The binder covers a patch of a putative pre-16S rRNA nuclease from Gammaproteobacteria where a helix bearing arginines and a glutamine runs through a short loop into a strand. The binder is a nanobody, with three variable loops (CDR1, CDR2 and CDR3) on a supporting framework.

Target sequence: MPNQNLIALGFDFGMKRIGVAVGQTVTHSANAIAILKAQDGVPDWEKIKMLIETWHANVLVVGIPYNMDGSEQTLTFAARKFARKLQMRFGLPVSMVDERLTTIEAKRQWYEQGLTKRPQHLDNYAAKLILEQWLQEQKNE

Starting nanobody: EVQLVESGGGVVQPGGSLRLSCVASRILDDDFTIAWYRQTPGNQRDWLATIASSGRTIYADSVKGRFTVSRDNAKNTVYLQMNSLRPEDTALYYCRDQFYGYWGQGTLVTVSS

A model of the two together, with the target as the first chain:
Amino acid sequence: MPNQNLIALGFDFGMKRIGVAVGQTVTHSANAIAILKAQDGVPDWEKIKMLIETWHANVLVVGIPYNMDGSEQTLTFAARKFARKLQMRFGLPVSMVDERLTTIEAKRQWYEQGLTKRPQHLDNYAAKLILEQWLQEQKNE
Amino acid sequence: EVQLVESGGGVVQPGGSLRLSCVASRILDDDFTIAWYRQTPGNQRDWLATIASSGRTIYADSVKGRFTVSRDNAKNTVYLQMNSLRPEDTALYYCRDQFYGYWGQGTLVTVSS
């Protein structure tokens, strides 16, 4: 039987911008849906509330931006703080996903599509890949 | 750092029940989401259930209705109550901190007639 049909929002955290994607365990795919402005990592929480309510999200997923060697950086701590605030404000389960592989995969897909410039929409793409990685981890295989 | 220790595994007959515990070494329950996974030989770890610090839960379809996750924040402990156990539930069971990604060492559950 397939996994529970969960609706998830995925977040690509940044200090000035936060990419958002939505996905479902039933399709194991995600779509980028928003870029939220942030001030020092603080978004408009009402916009996130509206996204949760609009999509009926059951779970929130946040990318965790480690250095490539696995060590933590300033953005790593900020991303965890953002994840804690999501859990405290909305009460939903929050999971973090290691961004190192999704960043590499985003670059690979970018080059395979023949794109030579990295436009701002890559932030949306990162959120999609973060959430798709989480969705793959939820498969029972 | 967070250390997670699972316990409560053992041998049980089909249809039986077990309760697993996951004890965290730090008081982080207000800030953390904990998940249970299991692993059978030759396979990747399978997600089973997740519980937020609020107590809100989500379950894999394979265990929904049979397994229940709960938490006791005063004891820094998350529980996995497993009912109606089947031979295919035989596995090494792990808890994982979803914010830092720390794993416990696992506790073995064997369901055999």
């Amino acid at each position: 039987m397939p996994n529970q049909n969960l609706i998830a929002l995925g977040f690509d955290f940044g200090m000035k911008r936060i990419g958002v994607a939505v996905g479902q365990t039933v399709t194991h795919s995600a779509n980028a849906i928003a870029i939220l402005k942030a001030q020092d990592g603080v978004p408009d929480w009402e916009k996130i509330k509206m996204l949760i309510e609009t999509w009926h999200a059951n779970v929130l997923v946040v990318g965790i931006p480690y250095n490539m060697d696995g060590s933590e950086q300033t953005l790593t701590f900020a991303a965890r703080k953002f994840a804690r605030k999501l859990q405290m404000r909305f009460g939903l389960p929050v999971s973090m996903v290691d961004e190192r592989l999704t960043t590499i995969e985003a670059k690979r897909q970018w080059y395979e599509q023949g794109l030579t410039k990295r436009p701002q929409h890559l932030d949306n793409y990162a959120a999609k890949l973060i959430l798709e990685q989480w969705l793959q981890e939820q498969k029972n295989e | 750092e967070v250390q997670l220790v699972e316990s409560g595994g053992g041998v049980v007959q089909p249809g039986g029940s077990l309760r697993l515990s996951c004890v965290a070494s730090r008081i982080l329950d207000d800030d953390f989401t904990i998940a249970w996974y299991r692993q059978t030989p030759g396979n990747q770890r399978d997600w089973l259930a997740t519980i937020a610090s609020s107590g809100r839960t989500i379950y894999a379809d394979s265990v929904k209705g049979r397994f229940t996750v709960s938490r006791d924040n005063a004891k820094n402990t998350v529980y996995l109550q497993m009912n109606s156990l089947r031979p295919e539930d035989t596995a090494l069971y792990y808890c994982r901190d979803q914010f830092y990604g720390y794993w416990g060492q696992g506790t073995l559950v064997t369901v055999s007639s």

Residues are numbered sequentially along each chain, not by an antibody scheme, and every mutation is in the nanobody. All structures and binding effects here are computed predictions, not experimental measurements. Each trial is compared with the working design, the best one so far.

Trial 1 makes S54T in CDR2, where serine rests against target G91 and hydrogen-bonds to its backbone. The variant is predicted to bind worse and is set aside. It has no reliable modelled pose, so one can only suspect that threonine's extra methyl crowds this close approach.

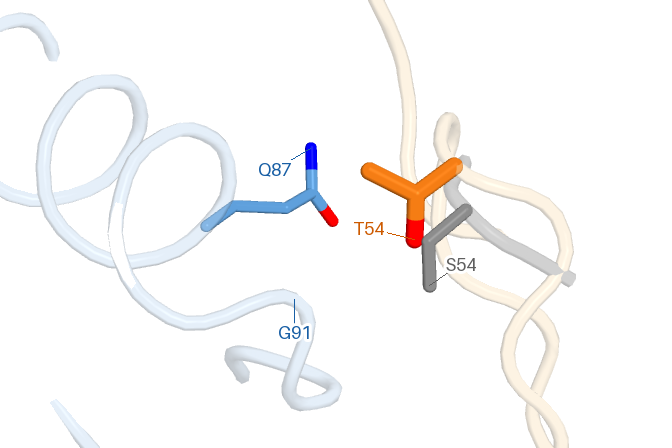
S54T near target Q87 and G91, with the old side chain gray, the new one orange and target residues blue. Throughout, dashed lines are the polar contacts of just the one model drawn; a bond that most other predictions lack is treated as absent in the text.

Trial 2 makes F99I in CDR3, replacing a ring that lies against target A83, R84, Q87 and V94. Computed binding goes up, and I99 joins the working design. Isoleucine keeps V94 and trades the other contacts for R80 and M96. A compact, branched hydrocarbon may fit better between helix and strand.

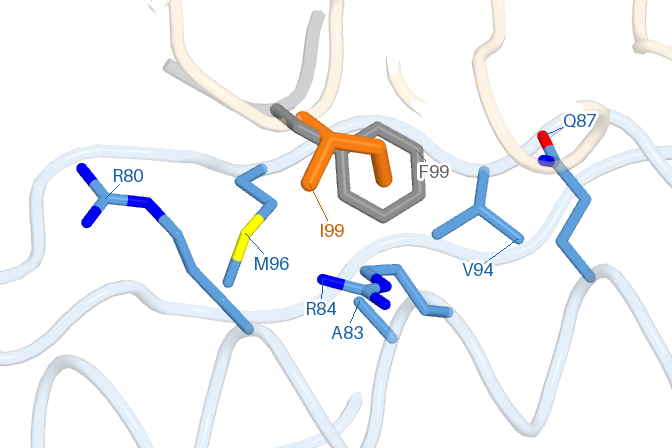
F99I with target R80, A83, R84, Q87, V94 and M96.

Trial 3 combines L28P/D31N/T50M. In CDR1, L28 has no lasting contact, while D31 touches target R84 and M88, forms a salt bridge with R84 and makes a backbone hydrogen bond to Q87. T50 in CDR2 grazes target P93. The set is predicted to be beneficial and is kept. P28 makes no steady contact, N31 retains only the backbone bond, and M50 reaches target P93, S95 and W134. Methionine's added nonpolar contact could outweigh the lost salt bridge, though the mutations are not tested separately.

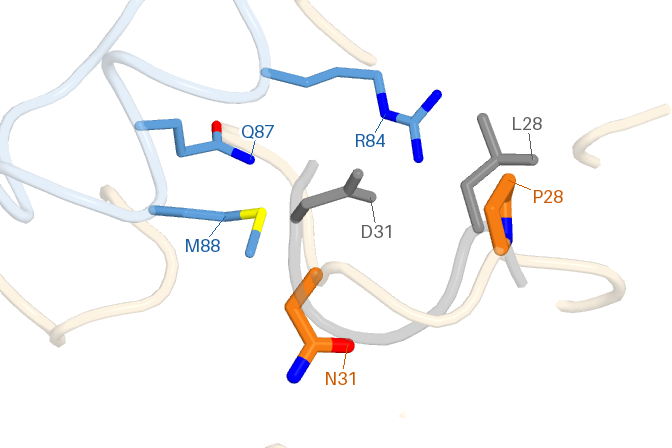
D31N and L28P with target R84, Q87 and M88.

Trial 4 pairs F32M/G101L. F32 in CDR1 only brushes target Q87, and G101 in CDR3 has no steady partner. This variant is predicted to bind better, so both mutations carry forward. M32 remains marginal, whereas L101 meets target M96. That hydrophobic pairing is a plausible explanation, although M32 may also contribute.

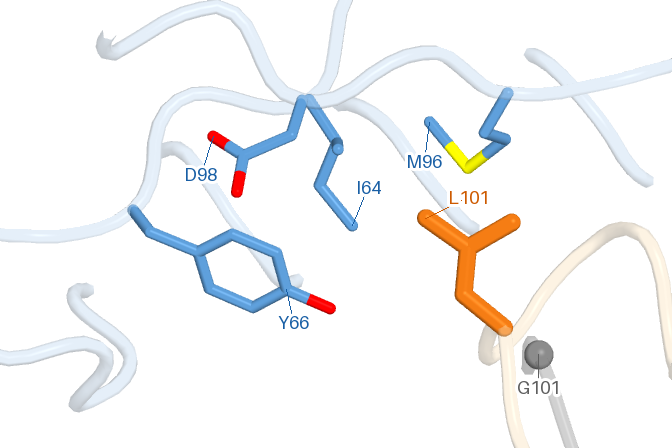
G101L with target I64, Y66, M96 and D98.

Trial 5 makes T33N in CDR1. Threonine touches target P93 and V94 and hydrogen-bonds to both Q87 and the V94 backbone. Computed binding goes down, so T33 stays. Asparagine preserves only the bond to V94, suggesting that a short hydroxyl side chain links helix and strand better than an amide.

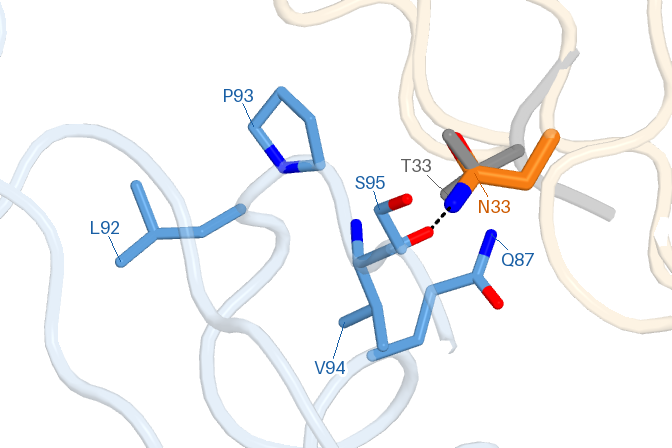
T33N with target Q87, P93 and V94.

Trial 6 tests A52I/I99Y/L101Y. A52 in CDR2 sits against target L92 and P93. I99 contacts target V94 and M96 and makes a backbone hydrogen bond to R80, and L101 also touches M96. The combination is predicted to be strongly deleterious and is dropped. No dependable pose emerges. All three side chains grow, so crowding is plausible but cannot be assigned to one site.

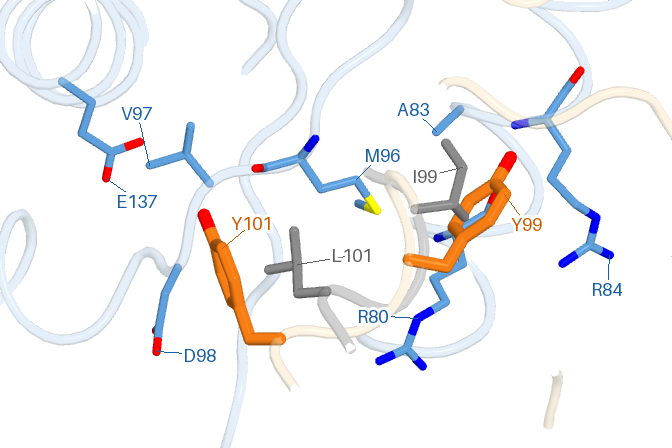
I99Y and L101Y laid onto the working design's pose, near target R80, R84 and M96.

Trial 7 introduces M32I/S54N/L101P, where M32 skims target Q87, S54 hydrogen-bonds to the G91 backbone and L101 lies against M96. The variant is predicted to bind much worse and is discarded. I32 and N54 keep their predecessors' contacts, but P101 leaves target M96 and scarcely reaches R80. That loss, or proline's constraint on the CDR3 backbone, may account for part of the decline.

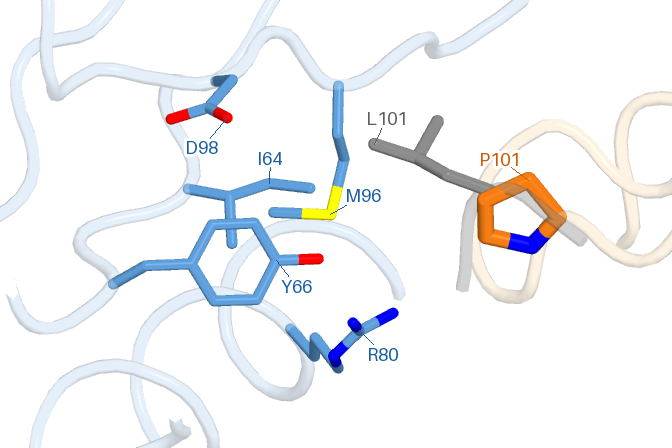
L101P with target I64, R80 and M96.

Trial 8 makes D29F/T33S/T57A. D29 in CDR1 forms a salt bridge with target R84, T33 links Q87 and V94 while touching P93, and T57 in CDR2 has no steady contact. Computed binding rises, and all three enter the working design. S33 gives up threonine's packing and one bond to Q87, but still hydrogen-bonds to Q87 and the V94 backbone. F29 and A57 find no lasting partner. However, binder P28 and N31 now touch target R84, and N31 also reaches M88, so CDR1 may settle more snugly along the helix.

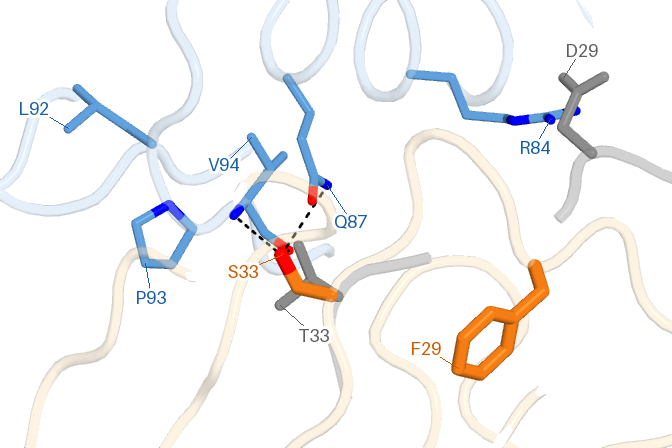
T33S and D29F with target R84, Q87 and V94.

Trial 9 pairs N31S/S33Y. N31 lies against target R84 and M88 and makes a backbone bond to Q87, while S33 bridges Q87 and V94. Computed binding falls sharply, and neither is kept. Without a trustworthy pose the cause is uncertain, but tyrosine's hydroxyl sits beyond a bulky ring and is unlikely to stand in for serine's.

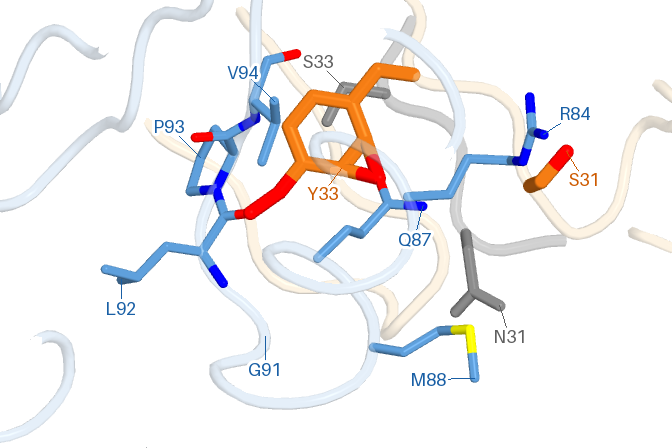
S33Y and N31S with target R84, Q87, M88 and V94.

Trial 10 combines N31L/M32D/Q98E. N31 touches target R84, Q87 and M88, and M32 grazes Q87. In CDR3, Q98 rests against and hydrogen-bonds to target S95, and pairs backbone to backbone with M96. The set is predicted to be deleterious and is left behind. L31 keeps only the backbone bond to Q87, D32 gains a salt bridge with R84, and E98 preserves glutamine's contacts. Lost packing or the cost of taking new charges out of water may outweigh the salt bridge.

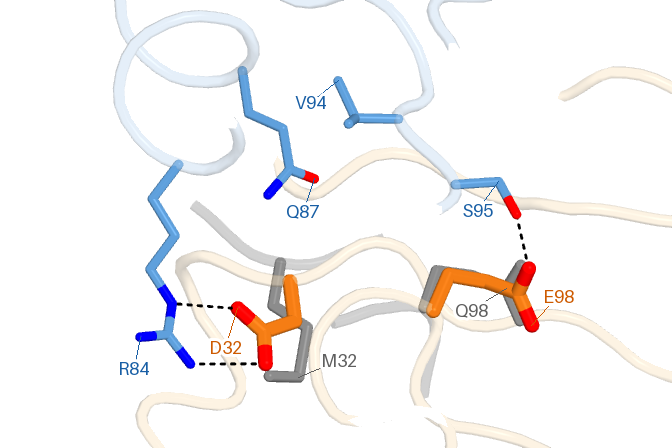
Q98E and M32D with target R84, Q87, V94 and S95.

Trial 11 tests P28E/I58L/Y100F. P28 touches target R84, I58 in CDR2 covers target L6, V59 and P93, and Y100 in CDR3 leans on target R80. The variant is predicted to bind worse and is not adopted. E28 adds a salt bridge and a backbone bond to R84, and L58 and F100 keep the same partners. Framework W47 loses target L6 and binder A52 loses Q87, but the contacts offer no clear explanation.

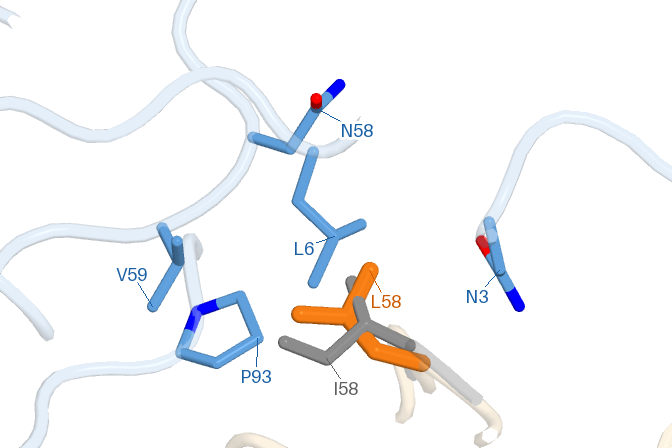
I58L with target L6, V59 and P93.

Trial 12 makes D30R/M32S in CDR1. D30 holds target R84 through a salt bridge and a backbone hydrogen bond, while M32 brushes Q87. Computed binding drops, leaving the working design unchanged. S32 stays peripheral, and R30 has no steady contact. Placing a positive charge near the target's arginine probably turns attraction into repulsion, though S32 could share responsibility.

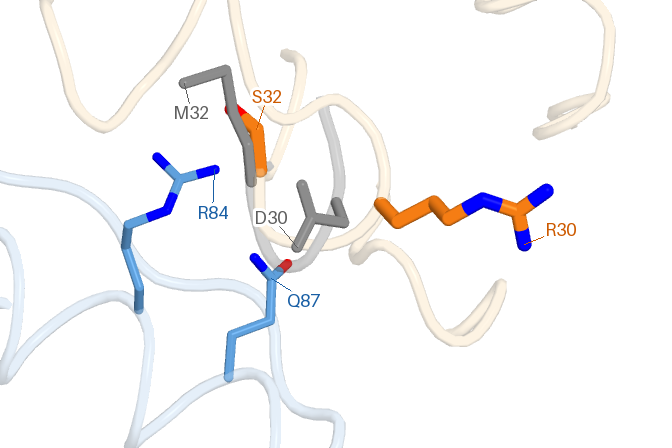
D30R and M32S with target R84 and Q87.

Trial 13 introduces S33I/I58Y/Q98W. S33 bonds to target Q87 and V94, I58 covers L6, V59 and P93, and Q98 engages S95 and M96. The trio is predicted to be highly deleterious and is rejected. Its placement on the target is unresolved. Removing two polar side chains while adding bulk at three contact sites may disrupt the fit.

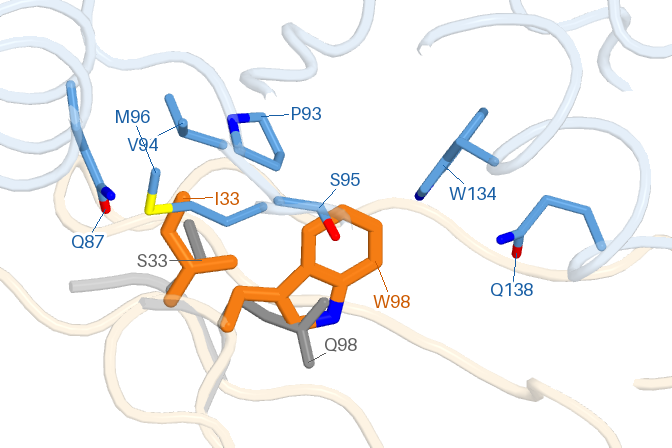
Q98W and S33I laid onto the working design's pose, near target Q87, V94, S95 and M96.

Trial 14 combines N31I/M32D/I99L. N31 contacts target R84, Q87 and M88, M32 skims Q87, and I99 touches R80, R84 and M96. The result is predicted to bind worse and is passed over. I31 keeps asparagine's contacts, and D32 forms no salt bridge this time. L99 retains M96 and makes a backbone bond to R80, but no longer packs against either arginine. Leucine's different branching may fit less well, or the unpaired aspartate may be costly.

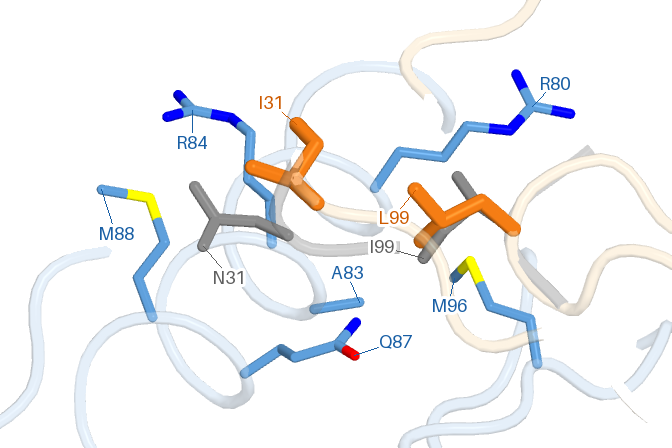
I99L and N31I with target R80, R84, Q87, M88 and M96.

Trial 15 tests I58M/I99M/Y100F. I58 covers target L6, V59 and P93, I99 touches R80, R84 and M96, and Y100 meets R80. Computed binding declines, and the working design stands. All three keep their partners, with M99 adding target A83, while framework W47 again loses target L6. The contacts say little about why, although flexible methionines may pay more than isoleucines to become ordered.

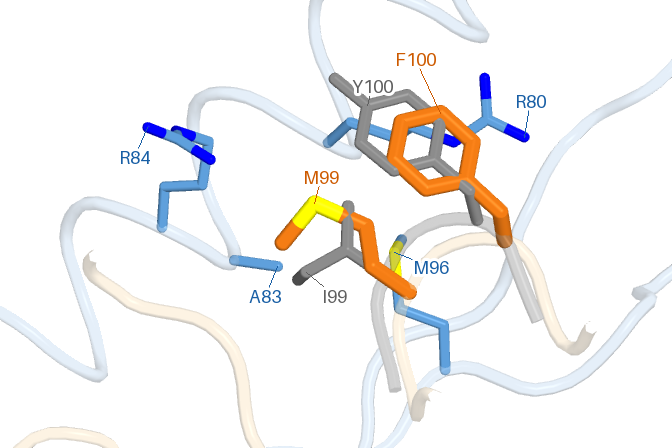
I99M and Y100F with target R80, A83, R84 and M96.

The best design overall comes from trial 8. It carries L28P/D29F/D31N/F32M/T33S/T50M/T57A/F99I/G101L, has a confidently modelled interface and is predicted to bind far better than the starting nanobody.

Final nanobody: EVQLVESGGGVVQPGGSLRLSCVASRIPFDNMSIAWYRQTPGNQRDWLAMIASSGRAIYADSVKGRFTVSRDNAKNTVYLQMNSLRPEDTALYYCRDQIYLYWGQGTLVTVSS

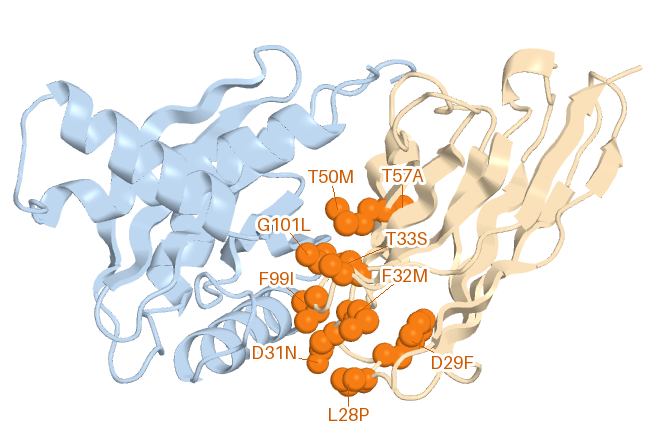
The final complex, with the target pale blue, the binder pale orange and side chains that differ from the start as orange spheres.

Along the target helix, the predictions favor a short hydroxyl side chain at binder position 33, linking target Q87 to the V94 backbone, with N31 against R84 and M88 and an acidic D30 facing R84. At the target's loop and strand, they favor small A52 and S54 near P93 and G91, and polar Q98 beside S95. Nonpolar side chains surround these bonds: binder M50 on target P93 and S95, I58 on L6, V59 and P93, I99 on R80, R84 and M96, and L101 on I64 and M96. Binder Y100 covers target R80, while framework W47, D61 and K64 engage the target's N-terminal stretch.

The predictions argue against threonine at binder position 54 and asparagine at 33, and prefer isoleucine to phenylalanine at 99. More tentatively, since these mutations come in groups, they disfavor added bulk at 33, 52, 58 and 98, proline or tyrosine at 101, and a positive charge at 30. Extra salt bridges to target R84 do not guarantee better computed binding, and a close fit appears to matter more.